The target was Small ubiquitin-related modifier 1-like from Rhodamnia argentea.

Target sequence: MPASTDDGAGKISIRVRGQDDRVLFFKINPRVRLSKMFNIFCERRQLDVHTVQFLYEGNRITGRYTPYGLGMEDGAEICAFVHQSGGGRQQQDCRIPC

Starting minibinder sequence: SEAMRRIERFRRESETASPAEFSRLWNANVAWLERQPESPEVDALRDLLALGFVAFGQRQRAQQ

A model of the two together, with the target as the first chain:
Amino acid sequence: MPASTDDGAGKISIRVRGQDDRVLFFKINPRVRLSKMFNIFCERRQLDVHTVQFLYEGNRITGRYTPYGLGMEDGAEICAFVHQSGGGRQQQDCRIPC
Amino acid sequence: SEAMRRIERFRRESETASPAEFSRLWNANVAWLERQPESPEVDALRDLLALGFVAFGQRQRAQQ
Repeated sequence: MPASTDDGAGKISIRVRGQDDRVLFFKINPRVRLSKMFNIFCERRQLDVHTVQFLYEGNRITGRYTPYGLGMEDGAEICAFVHQSGGGRQQQDCRIPC
Repeated sequence: SEAMRRIERFRRESETASPAEFSRLWNANVAWLERQPESPEVDALRDLLALGFVAFGQRQRAQQ
């Protein structure tokens, strides 16, 4: 049997941390747009991707960017938080860890 | 056009922006771009923003 040949050559690991501090790990081609990864994150967390904002290094990013275009390296962390509508108190206690 | 004005402003202001100023410029342009249909000018601004993001990070590390 061949040794485990990691077909992730050229791929980087990205951590996406939700507001509940749970992290999903992705290994992706850095030249591919982030939109698919964001959709998968939202599907696994049962979130509507249109209600989620993603932050990298304190700045909002969107799925139209690539990891390469933003200079992400292996181990990069993206934080996800849900934009809450309405005038309730839910958003005033939200903290953005990144 | 609006995209061209934003390209000009970002080129002028991003190289010397503080972290807070850069975040304001960055976030405003990202939000504006999300509302725009695709066009060569919109794509050009998006590409310029990505280059500026990397350059800003490099400058911050070089100033430590």

All structures and outcomes below reflect a computed view of the interface rather than laboratory measurement.

In the first step, the binder's S23T+N27S mutant was predicted to bind far less avidly than the starting design, which remained the incumbent. On binder helix 2, Ser23 had hydrogen-bonded to target Asn59, and Asn27 to the backbone of target Arg60. The mutant could not be placed reliably on the target. Added branching at 23 or shorter reach at 27 may have disrupted these bonds, but the effects were not separated.

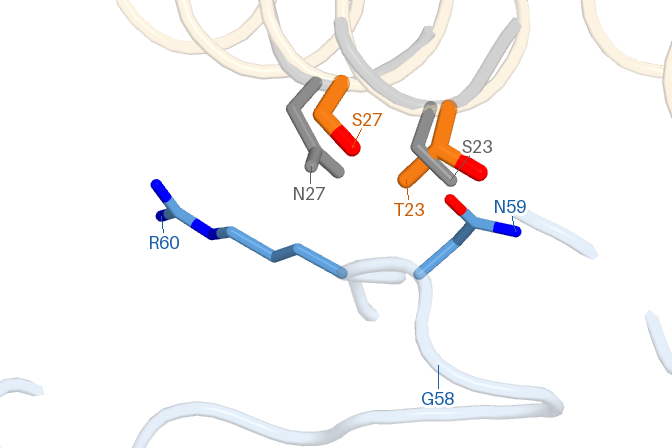
S23T+N27S laid onto the earlier design's pose near target Gly58, Asn59 and Arg60, with old side chains gray, new ones orange and target residues blue. These views use one predicted model apiece and draw its polar contacts as dashes; the discussion ignores those that don't recur across predictions.

In the presence of F53M, predicted binding was diminished. Phe53, on binder helix 3, had rested against target Tyr56, Asn59 and Leu70, whereas methionine retained only Asn59. A flexible chain apparently covered this patch less well than a broad aromatic ring, and Phe53 stayed.

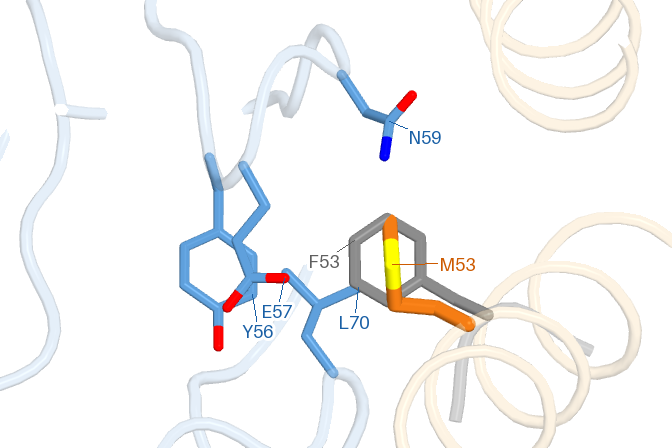
F53M with target Tyr56, Glu57, Asn59 and Leu70.

The next step introduced L33V, and predicted affinity worsened. Leu33, on binder helix 2, had only grazed target Tyr65, and the shorter valine made no lasting contact. Neighboring binder Glu34 exchanged its salt bridge with target Arg60 for a hydrogen bond to target Thr62. The leucine, which was retained, may therefore have helped position its neighbor.

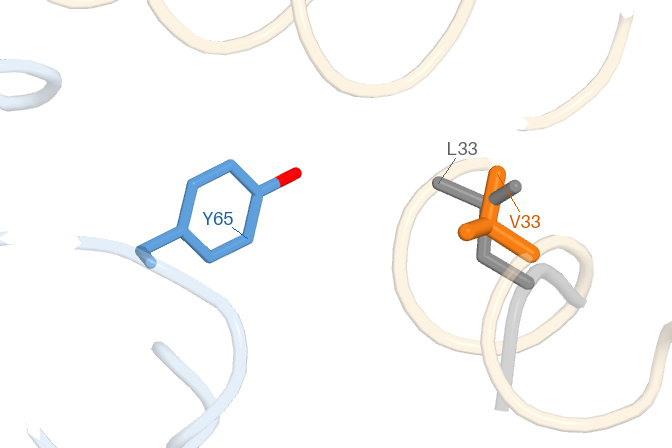
L33V with target Tyr65.

Applied to the incumbent, R46Q was computed to be about neutral for binding and was not adopted. Arg46, on binder helix 3, had lain against target Arg64 and Tyr65, bringing two positive charges together. Glutamine kept that packing, removed the like-charge pairing and added hydrogen bonds to both residues. However, binder Glu38 lost its salt bridge to target Arg64, possibly offsetting the gains.

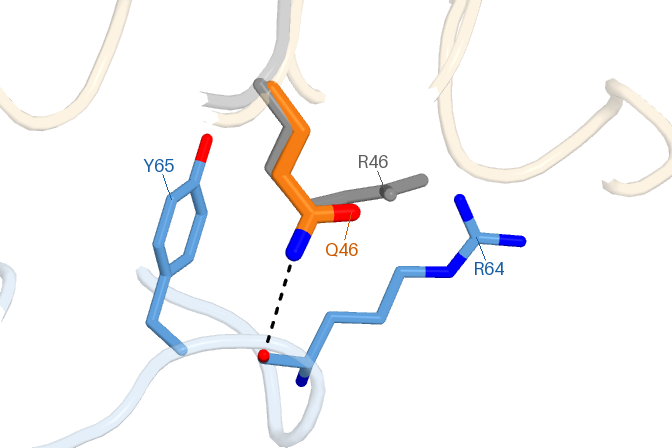
R46Q with target Arg64 and Tyr65.

Against the incumbent, L33V+E38Y was predicted to be far weaker and was discarded. It shortened binder Leu33 again and removed the charge through which Glu38, in a binder loop, had paired with target Arg64. No dependable binding arrangement emerged. Because L33V was already unfavorable alone, the loss could not be assigned wholly to the tyrosine.

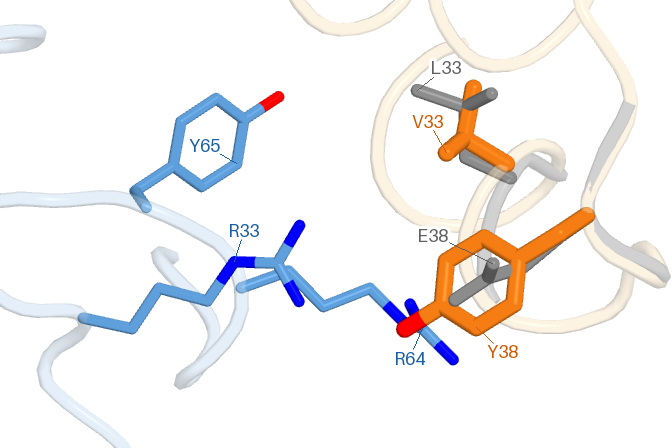
L33V+E38Y laid onto the earlier design's pose, with target Arg33, Arg64 and Tyr65.

The N27Q+L49V mutant was expected to bind far less avidly than the incumbent and was set aside. It lengthened the binder amide that had bonded to the backbone of target Arg60, and shortened a helix 3 leucine that had brushed target Tyr65. Either change might have disturbed the fit, but the modelled complex was too uncertain to show how.

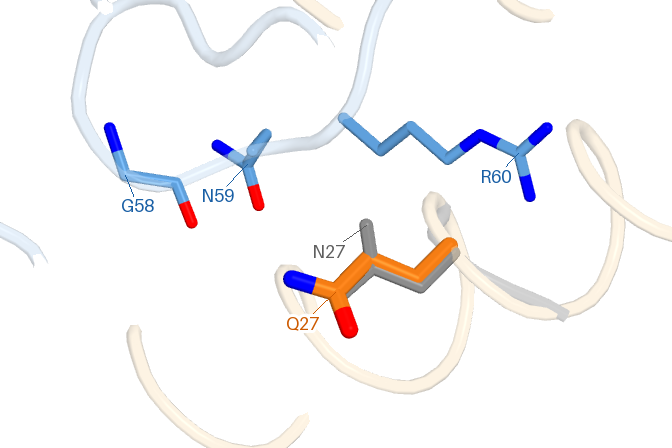
N27Q superimposed on the earlier design's pose, with target Gly58, Asn59 and Arg60.

With E38K+F53H present, modelled binding was greatly diminished, and neither mutation was kept. Lysine reversed the charge facing target Arg64, while histidine offered a smaller, more polar ring to target Tyr56, Asn59 and Leu70. Both were plausible liabilities, although no trustworthy pose was available to examine.

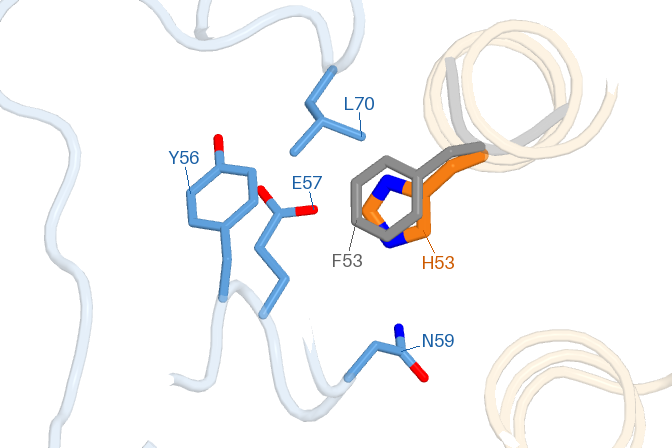
F53H laid onto the earlier design's pose, with target Tyr56, Glu57, Asn59 and Leu70.

R46F+G57R came next, and predicted affinity improved, making this mutant the incumbent. Binder Phe46 preserved the packing against target Arg64 and Tyr65 without the adjacent positive charge. Farther along helix 3, where Gly57 had made no stable contact, Arg57 lay against target Tyr56 and Glu57 and formed a salt bridge with the latter. It also hydrogen-bonded to target Tyr56 and the backbone of Leu70 and Gly71. Binder Asp43 gained a salt bridge to target Arg33, while binder Glu34 lost its bridge to target Arg60. The arginine's new contacts suggested a contribution, but neither mutation was tested alone.

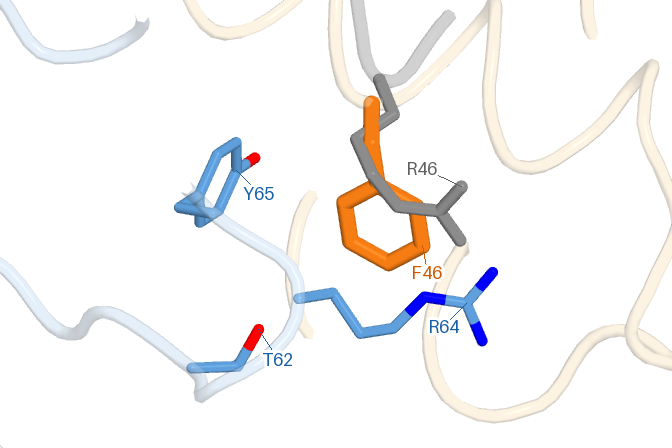
R46F with target Thr62, Arg64 and Tyr65.

Applied to the new incumbent, A3Q left predicted binding essentially unchanged and was not carried forward. Neither alanine nor glutamine at this site on binder helix 1 engaged the target consistently.

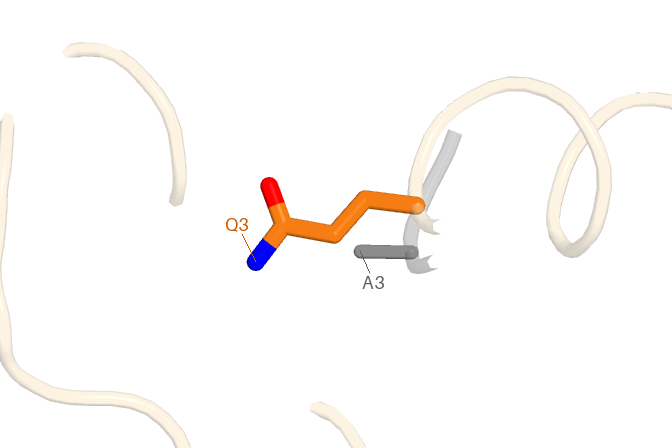
A3Q, with no target residue close enough to be drawn.

Relative to the incumbent, F46W gave weaker computed binding, so Phe46 remained. Tryptophan still contacted target Arg64 and Tyr65, and its backbone added a hydrogen bond to Tyr65. Elsewhere, binder Trp26 lost its packing against target Leu70, and binder Asp43 its salt bridge to target Arg33. The larger ring may have shifted the binder at the expense of those contacts.

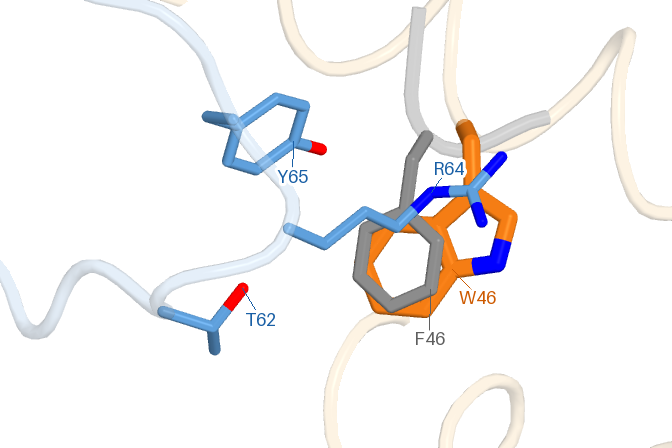
F46W with target Thr62, Arg64 and Tyr65.

The R11Y mutant was predicted to bind much as the incumbent did, and the incumbent stood. Position 11, on binder helix 1, had no persistent target contact with either side chain. The salt bridge between binder Glu34 and target Arg60 reappeared without evident benefit.

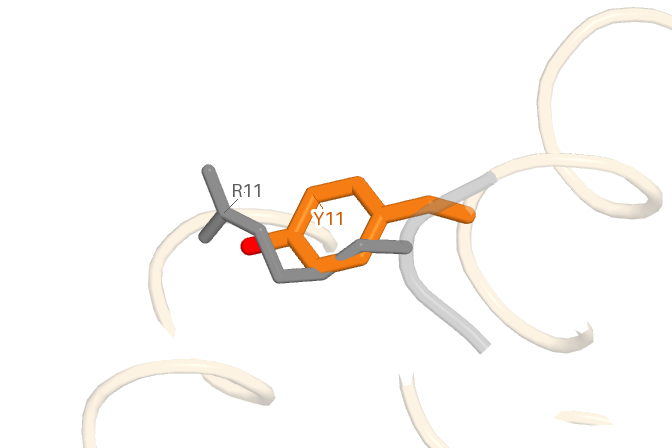
R11Y, with no target residue near enough to show.

In the presence of W26F+V30Q, predicted binding was greatly enhanced, and both helix 2 mutations entered the incumbent. Binder Trp26 had contacted target Asn59, Tyr65 and Leu70 and hydrogen-bonded to the Arg60 backbone, whereas phenylalanine only skimmed Asn59, Arg60 and Tyr65. Binder Val30 had made only glancing contacts, but Gln30 bonded to the target's Arg60 backbone and Tyr65 and settled against Thr62 and Tyr65. Glutamine thus seemed to take over the backbone bond, perhaps using room left by the smaller ring, although neither mutation was isolated. Binder Asn27 lost its own bond to that backbone. The salt bridge to target Arg33 passed from binder Asp43, which now packed against it, to binder Asp47, and binder Ala50 reached target Gly69.

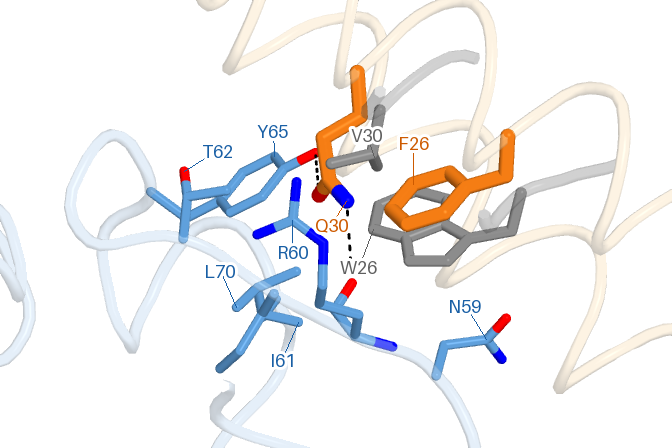
W26F+V30Q with target Asn59, Arg60, Ile61, Thr62, Tyr65 and Leu70.

R11Y was then introduced into this incumbent. Predicted affinity improved, and the mutation was kept. Binder Tyr11 still made no sustained target contact, but binder Phe26 now packed against target Tyr65, and binder Gln30 against target Arg60. Any effect was presumably indirect, and the contacts did not explain why the same mutation had been neutral earlier.

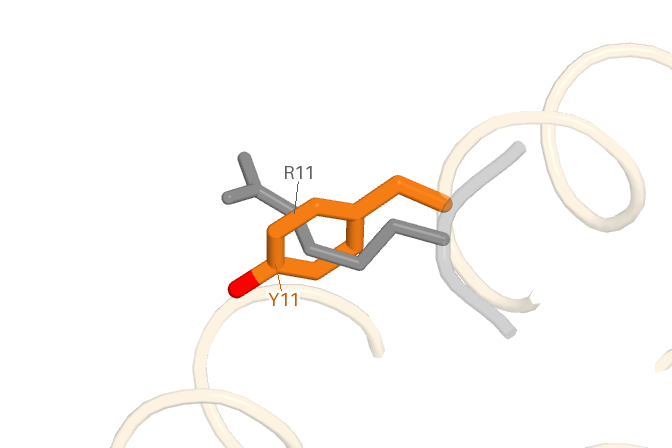
R11Y, again with no target residue within drawing range.

Applied to the incumbent, S23D strongly disfavored modelled binding and was rejected. Aspartate kept the serine's hydrogen bond to target Asn59, and the only contact lost was the packing of binder Gln30 against target Arg60. This hardly explained so large a decline, although partly burying a negative charge may have been costly.

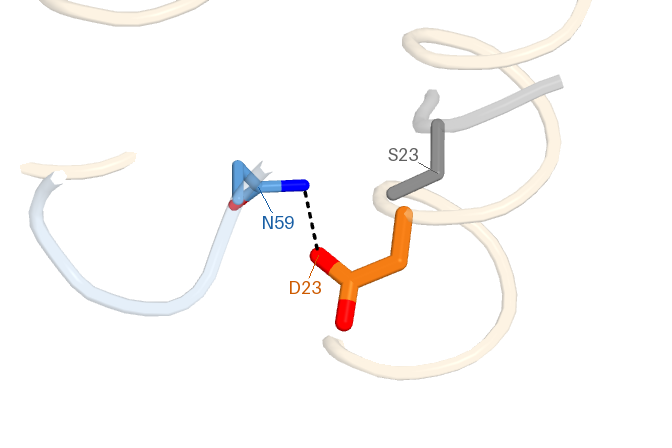
S23D with target Asn59.

Compared with the incumbent, F53T was predicted to be far weaker and was dropped. The mutant had no reliable placement on the target. Small, polar threonine probably could not span target Tyr56, Asn59 and Leu70 as the binder's phenylalanine had, consistent with the methionine and histidine variants.

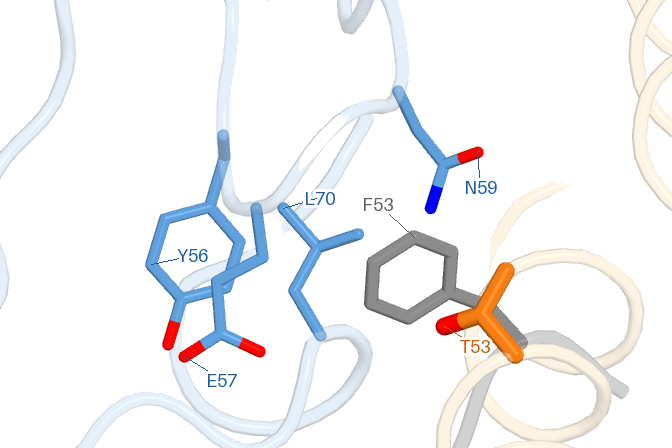
F53T laid onto the earlier design's pose, with target Tyr56, Glu57, Asn59 and Leu70.

The E34A+E38K mutant was expected to bind far less avidly than the incumbent and was not retained. In the incumbent, Glu34 formed a salt bridge with target Arg60 and contacted Thr62, while Glu38 lay against target Arg64. Neither replacement held a target contact. Binder Phe26 also lost its packing with target Tyr65, and binder Gln30 with target Arg60 and Thr62, though binder Arg57 regained a hydrogen bond to target Tyr56. Removing two acids and adding a lysine probably suited this basic surface poorly.

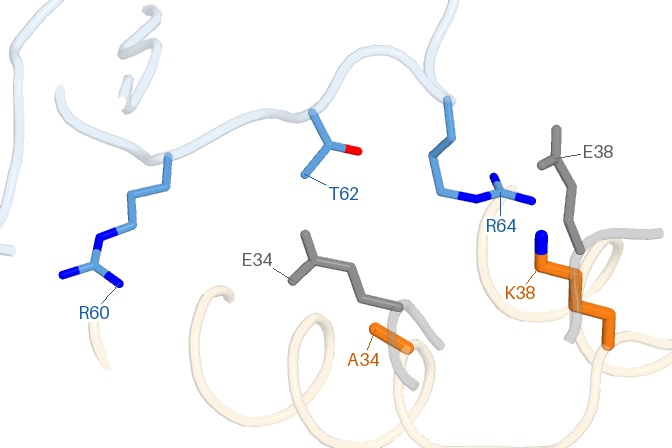
E34A+E38K with target Arg60, Thr62 and Arg64.

The best design overall carried R11Y+W26F+V30Q+R46F+G57R. It had a confidently modelled interface and was predicted to bind far better than the starting design.

Final sequence: SEAMRRIERFYRESETASPAEFSRLFNANQAWLERQPESPEVDALFDLLALGFVAFRQRQRAQQ

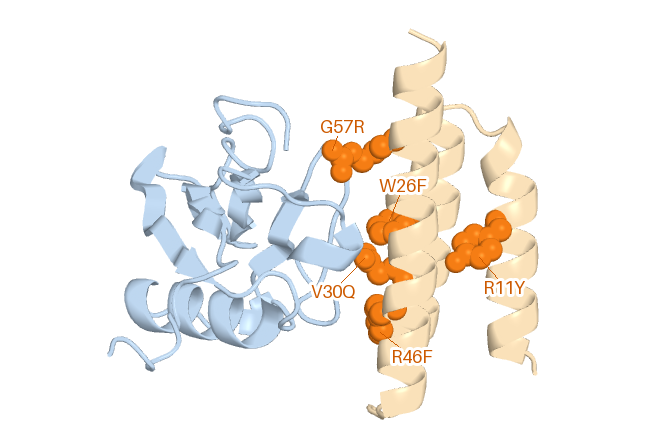
The final complex, with the target pale blue, the binder pale orange and side chains that differ from the start as orange spheres.

Overall, the predictions favored an interface carried by binder helices 2 and 3. On helix 3, they favored Phe53 against target Tyr56, Asn59 and Leu70, with the small nonpolar binder residues Ala50 and Val54 also meeting Leu70. They favored binder Phe46, beside target Arg64 and Tyr65, in combination with binder Arg57, which reached target Glu57. On helix 2, they favored a small, neutral Ser23 facing target Asn59, and the pairing of aromatic Phe26 with the Gln30 amide around target Tyr65 and the Arg60 backbone. The binder's acidic Glu34, Glu38, Asp43 and Asp47 complemented target Arg33, Arg60 and Arg64, while binder Tyr11 helped only after W26F+V30Q. The predictions disfavored smaller or more polar replacements for binder Phe53, tryptophan at 46, aspartate at 23 and valine at 33, along with every double mutation that altered binder Asn27 or removed the acids at 34 or 38.